User: This minibinder is designed against a MarR family protein from Demequina.
Target: MDDVRQATLAALFTAVQGVSQAGAVALGDLTASSTRQLLGTLHREGDLDLRALAHRLRIAPPAIAQIAARLEDRGLIERLADPANAHGVLLHLTEDGATMVTEWLRELADSLCPALAHLTAEDWATLAAAAELLGTADLSALRPEADEPTDGGVHSI
Starting design: HDDDGGSSGSRRRRRRRRIEYLKDIIKDHIALIGDAKQQIAQILENSENPGSPEAQARIQQLLADIADHASLIPRALDAIRALLQ

Predicted starting complex, target first:
Amino acid sequence: MDDVRQATLAALFTAVQGVSQAGAVALGDLTASSTRQLLGTLHREGDLDLRALAHRLRIAPPAIAQIAARLEDRGLIERLADPANAHGVLLHLTEDGATMVTEWLRELADSLCPALAHLTAEDWATLAAAAELLGTADLSALRPEADEPTDGGVHSI
Amino acid sequence: HDDDGGSSGSRRRRRRRRIEYLKDIIKDHIALIGDAKQQIAQILENSENPGSPEAQARIQQLLADIADHASLIPRALDAIRALLQ
Repeated sequence: MDDVRQATLAALFTAVQGVSQAGAVALGDLTASSTRQLLGTLHREGDLDLRALAHRLRIAPPAIAQIAARLEDRGLIERLADPANAHGVLLHLTEDGATMVTEWLRELADSLCPALAHLTAEDWATLAAAAELLGTADLSALRPEADEPTDGGVHSI
Repeated sequence: HDDDGGSSGSRRRRRRRRIEYLKDIIKDHIALIGDAKQQIAQILENSENPGSPEAQARIQQLLADIADHASLIPRALDAIRALLQ
């Protein structure tokens, strides 16, 4: 990845993180940002196992497991058998979980309106185009457990 | 005259679910503080160059994450107290 593309993604991620945090504070949403990101990641990418979620969120599997267990108790996620791995388990966003994510995203967007009141219709068209471009990303290429097995190399020397 | 379509039992169940949700929020923040502390410890113990700009930037991000989580726990406790009153 060249320096311009790297800088563009870094700036975008930094801006989105800052805006999302400010919107959550204004909304009075006390949910941990990582909990919101876990649900949002399942909503965008579909079913994932704990290792994949840990990699995406940069949070160790024990913490993801604790959060996931509480979300499962609330009926927002469930565990499914992994068809590609007979002993694997995938986390799946339920209908209630998907509803919570979409309602949460709407409320967050509404809370940001005052902070973004200076944006023009052209600016909003630019943001919509950026969201659509990012929505085309092939995230399956980022699953290290599915694409790059860790034990496929030489065992000893 | 409240005509919200719910009984007093329905309001009590909603309040109880709200309190349990706030407790889960607190537990999530605590778990994430623990994870961030463990990651800092790992960088300091196992990184070959913990003084590098990359390692220091990661530690600063993890410290900011801890501060963010810690700032929200008192607010969640206050919200629980308000519901119990």
How does it sit?

Advisor: All structures and binding outcomes here come from computation, not experiment. The binder's first helix supplies most of the interface. Its Y21, I25 and H29 meet the target loop at L30, T31 and A32, while its D24, K27 and D28 gather around target R70. Farther along, binder L32, D35 and Q39 reach the target loop spanning R58 to A60. The second helix touches target L30 and brings binder R58 near the like-charged target R58.

User: The first trial is R75Q, on the second helix, where the arginine rests against target L30. Is the target predicted to be bound less tightly after this swap?

Advisor: No, more tightly. Q75 still rests against target L30, so the contacts don't explain the gain, though a neutral side chain may suit a leucine neighbor better. The R75Q design becomes the reference, the running best on which new swaps are made.

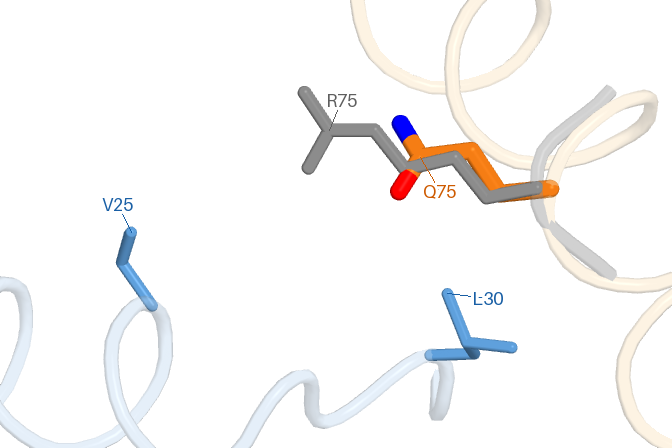
R75Q beside target V25 and L30, with the old side chain gray, the new one orange and target residues blue. The close-ups each come from a single predicted structure, whose polar contacts are dashed; only those that persist from model to model count as bonds in the text.

User: Binder I25 lies against target L30 and T31. Binder D28 hydrogen-bonds to target T35, touches I67 and forms a salt bridge with R70. Rate I25L with D28A as positive, negative, or null for predicted affinity.

Advisor: Strongly negative, most likely. The variant has no reliable placement on the target. Alanine can make neither of the aspartate's polar links, a plausible cause, but I25L may contribute too.

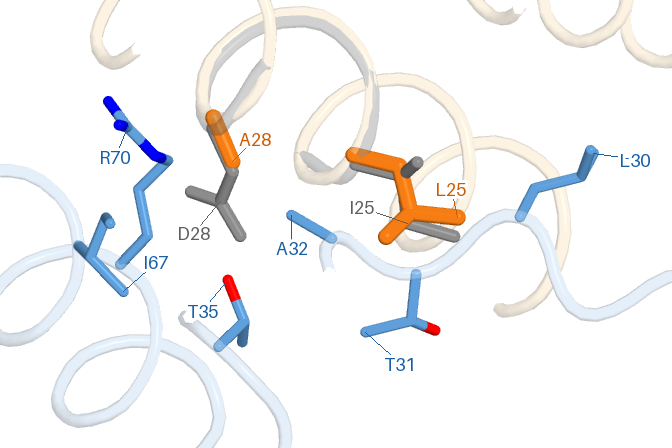
I25L and D28A overlaid on the reference pose, with target L30, T31, A32, T35, I67 and R70.

User: Binder Y21 hydrogen-bonds to target T31 and leans on R74 and M100. Classify the modelled effect of Y21F on binding as increased, decreased, or unchanged.

Advisor: Greatly decreased, and the binder's position becomes uncertain. Phenylalanine keeps the ring and lacks only the hydroxyl, which suggests that the bond to target T31 is an important anchor.

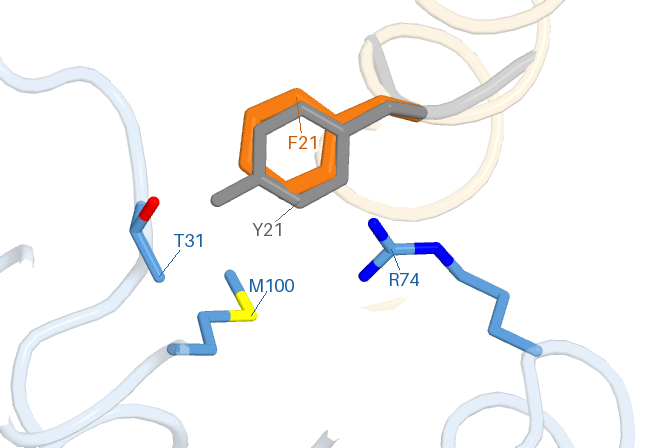
Y21F overlaid on the reference pose, with target T31, R74 and M100.

User: D78 and R81, on the binder's second helix, make no consistent contact with the target. Rate D78A with R81A as a modification to predicted binding.

Advisor: Neutral, most likely. Neither alanine engages the target either, so these positions appear to lie outside the interface. The swaps are not kept.

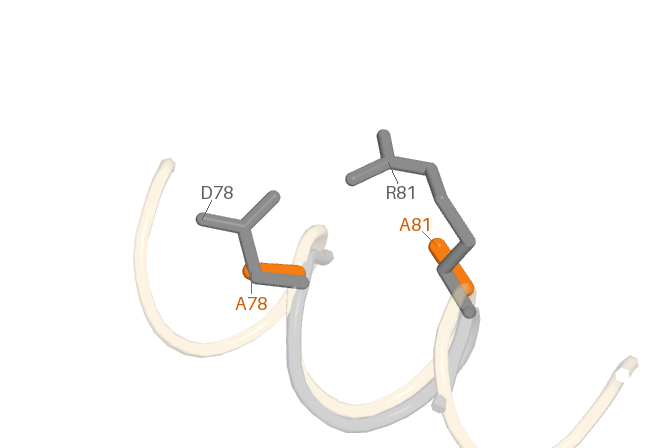
D78A and R81A, with no target residue near enough to draw.

User: Binder D35 touches target I59 and A63 and hydrogen-bonds to the backbone of A60, while binder D28 links to target T35 and R70. Is tighter or looser binding expected after D28A with D35A?

Advisor: Much looser, with no convincing bound arrangement. Removing both carboxylates probably strips polar anchors from two points on the first helix, though the cost of D35A alone is unknown.

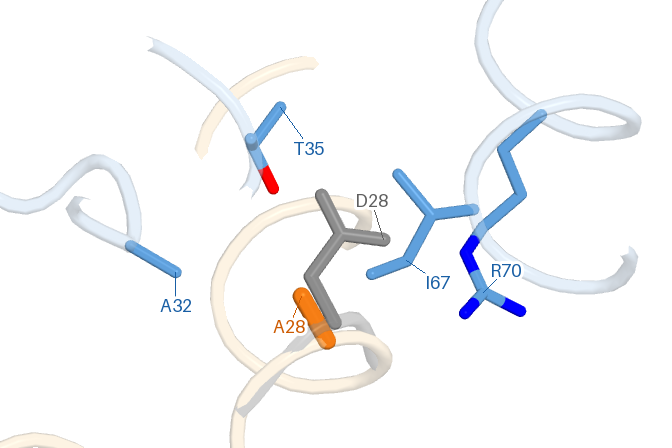
D28A overlaid on the reference pose, with target A32, T35, I67 and R70.

User: Binder A31, on the first helix, only grazes target A63, Q66 and R70. Will the target be bound less tightly after A31R?

Advisor: Yes, far less tightly in the prediction, which settles on no clear pose. Arginine may be too long for this spot, and it would bring positive charge close to target R70.

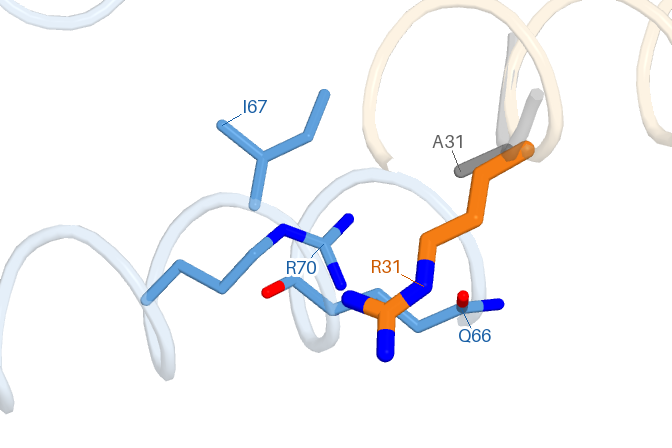
A31R overlaid on the reference pose, with target Q66, I67 and R70.

User: Binder A76 just brushes target L30, as binder A31 does target A63, Q66 and R70. Rate A31N with A76I as positive, negative, or null for computed affinity.

Advisor: Very negative, most likely. No dependable complex emerges to show new contacts. Both swaps enlarge a small residue facing the target, so crowding at either site could be responsible.

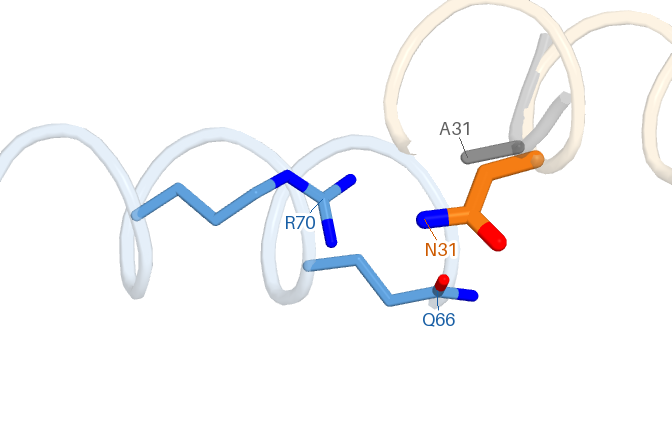
A31N overlaid on the reference pose, with target Q66 and R70.

User: Binder D24 sits against target R70. Classify the predicted effect of D24E on binding as increased, decreased, or unchanged.

Advisor: Sharply decreased. E24 keeps both the charge and the contact with target R70, so the contacts leave the loss unexplained. Perhaps the extra methylene places the carboxylate less favorably.

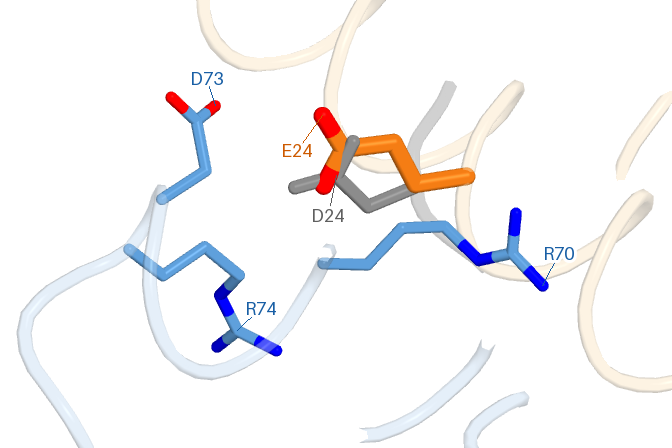
D24E beside target R70, D73 and R74.

User: Back to binder A76 and its light touch on target L30. Rate A76Q as a modification to modelled binding.

Advisor: Very harmful, most likely. The binder no longer docks in a well-defined way. There may be room only for a small side chain here, which would also fit the result of the pair containing A76I.

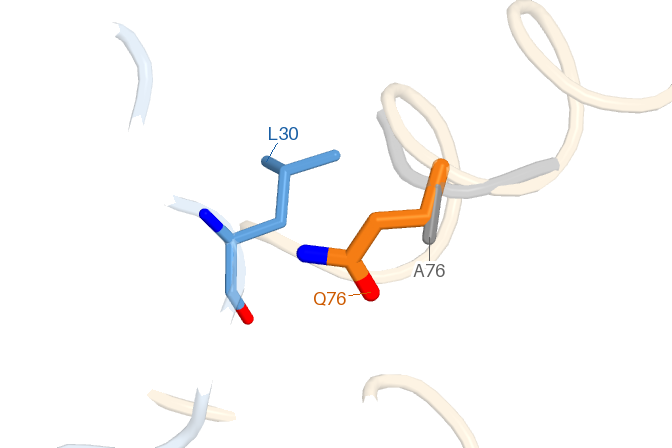
A76Q overlaid on the reference pose, with target L30.

User: Binder L72, also on the second helix, scarcely reaches target L30. Tighter or looser binding after L72I?

Advisor: Looser, by prediction. I72 makes fuller contact with target L30, yet that brings no gain. Isoleucine branches next to the backbone and may fit this helix less comfortably than leucine.

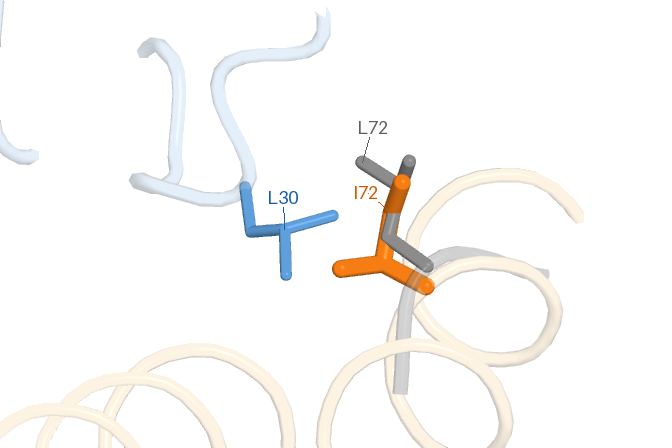
L72I beside target L30.

User: D28Y replaces the binder aspartate that meets target T35, I67 and R70. Is the target expected to be bound less tightly afterward?

Advisor: Yes, much less tightly, and no trustworthy pose remains. This swap isolates position 28. Tyrosine cannot form the salt bridge, and its ring probably crowds a site suited to a short acid.

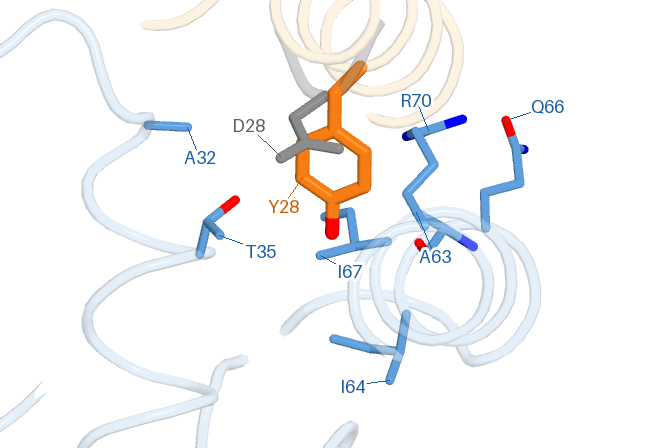
D28Y overlaid on the reference pose, with target A32, T35, A63, I64, Q66, I67 and R70.

User: In the reference, binder K27 lies against target R70 and hydrogen-bonds to it through its own backbone. Binder D28 forms the salt bridge to that arginine. Rate K27R with D28A as positive, negative, or null for predicted affinity.

Advisor: Heavily negative, most likely, with the binding geometry unresolved. K27R preserves the charge, and every variant lacking D28 fares badly, so D28A is the likelier cause, though the two aren't separated.

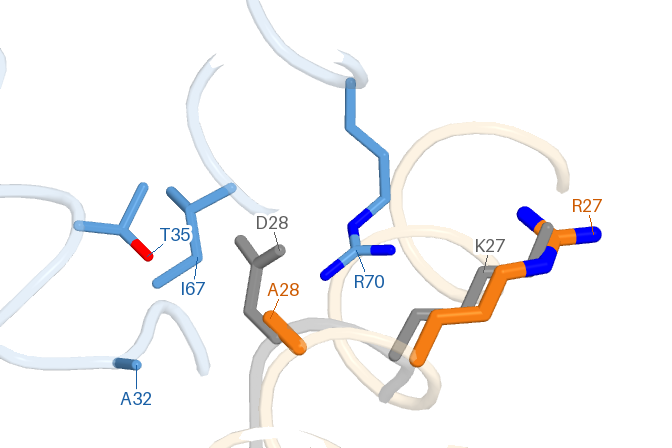
D28A and K27R overlaid on the reference pose, with target A32, T35, I67 and R70.

User: Binder A79, on the second helix, makes glancing contact with target L30. Classify the computed effect of A79I on binding as increased, decreased, or unchanged.

Advisor: Decreased, by a wide margin. I79 still only skims target L30, so the contacts offer no explanation. The added bulk might disturb how the binder's helices sit together.

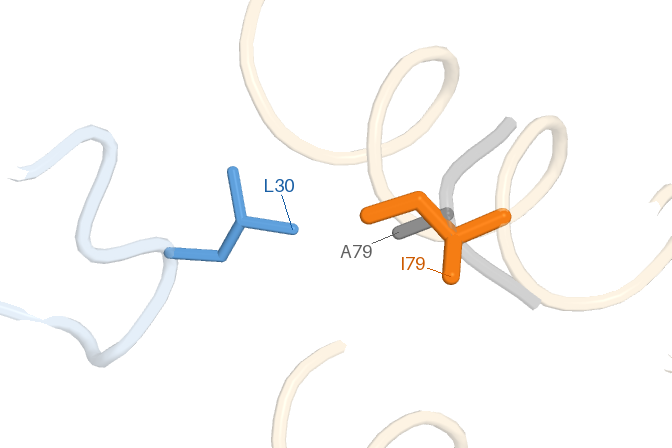
A79I beside target L30.

User: Binder I25 rests on target L30 and T31, and binder A31 lightly meets target A63, Q66 and R70. Rate I25Y with A31S as a modification to expected binding.

Advisor: Very harmful, most likely. The variant cannot be placed with any certainty. A tyrosine ring against the target loop seems more disruptive than a small serine, but either swap could contribute.

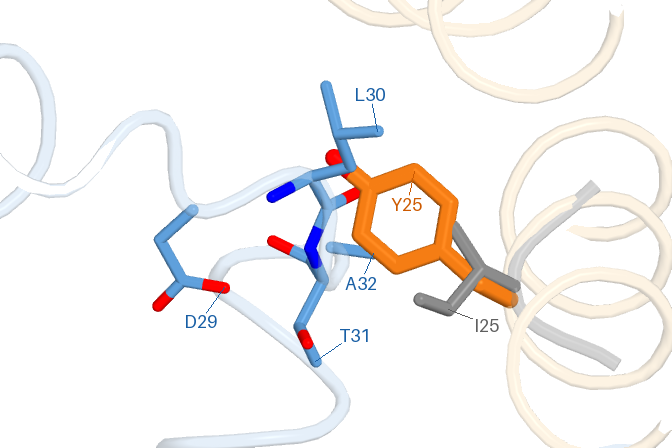
I25Y overlaid on the reference pose, with target D29, L30, T31 and A32.

User: Binder I25 presses on target L30 and T31, while binder L72 hardly meets that leucine. Is tighter or looser binding predicted after I25L with L72F?

Advisor: Far looser. L25 keeps both target contacts, and F72 now lies against target L30, so no lost contact accounts for it. Exact shape may matter more here than added hydrophobic surface.

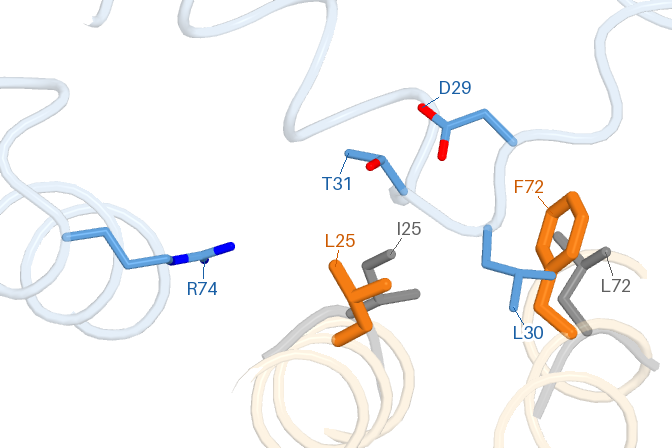
I25L and L72F beside target D29, L30, T31 and R74.

User: I25Y with K27E changes the binder isoleucine on target L30 and T31 and the binder lysine on target R70. Will the target be bound less tightly?

Advisor: Yes, modelled binding is far weaker, with no credible docking. Glutamate might be expected to suit an arginine neighbor, but its own effect is hidden in the pair. Both variants with Y25 lose their pose, which casts suspicion on the ring.

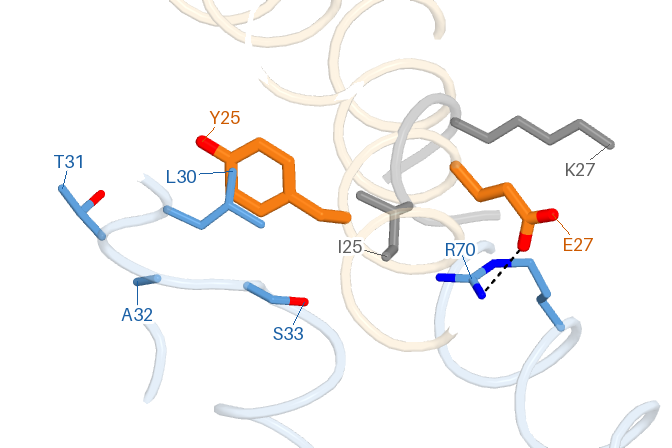
I25Y and K27E with target L30, T31, A32, S33 and R70.

User: Binder K27 contacts target R70, including the backbone hydrogen bond, and binder A31 is just within reach of target A63, Q66 and R70. Rate K27A with A31T as positive, negative, or null for predicted affinity.

Advisor: Positive, most likely. Binder A27 keeps the contact and the backbone bond, so neither needs lysine. Binder T31 now nestles against target A63 and Q66 and hydrogen-bonds to Q66 and R70. Threonine's methyl and hydroxyl appear to fit this partly polar patch, and removing lysine may ease repulsion from target R70. Neither swap is tested alone, so the credit belongs to the pair, and both enter the reference.

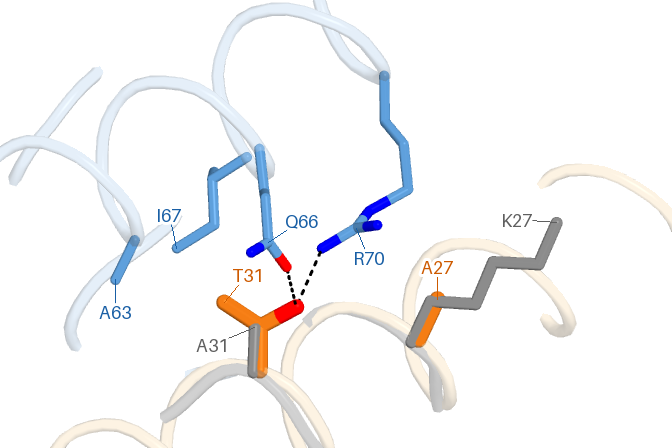
A31T and K27A beside target A63, Q66, I67 and R70.

User: Which design is best overall?

Advisor: The one carrying R75Q, K27A and A31T. It is predicted to bind far better than the start, with a confidently modelled interface.
Final design: HDDDGGSSGSRRRRRRRRIEYLKDIIADHITLIGDAKQQIAQILENSENPGSPEAQARIQQLLADIADHASLIPQALDAIRALLQ

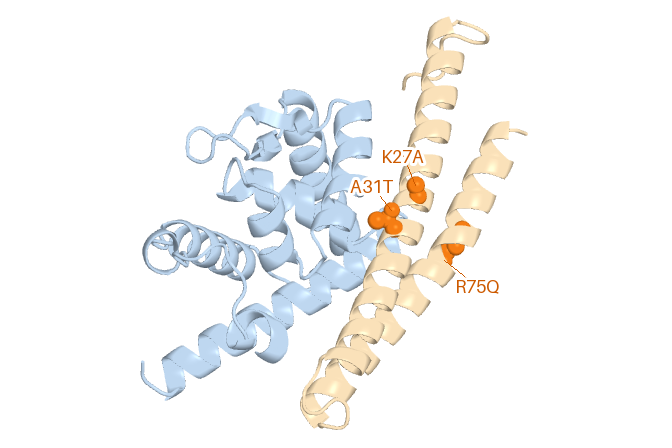
The whole final complex, with the target pale blue, the binder pale orange and side chains that differ from the start as orange spheres.

User: What does this target want from a binder?

Advisor: The predictions favor precisely placed polar groups along the first helix. Single swaps support tyrosine at 21 for the bond to target T31, aspartate over glutamate at 24, and aspartate at 28 for target T35 and R70. Alanine at 27 together with threonine at 31 suits the surface around target Q66 and R70. Binder I25 and D35 are worth keeping, though they change only in pairs. Binder H29, L32 and Q39 also make up the interface but go untested.

On the second helix, facing target L30, the predictions favor leucine at 72, glutamine over arginine at 75, and alanine at 76 and 79, while 78 and 81 seem to matter little. They argue against removing the polar anchors, putting arginine at 31, or adding bulk around target L30, even when that bulk makes more contact.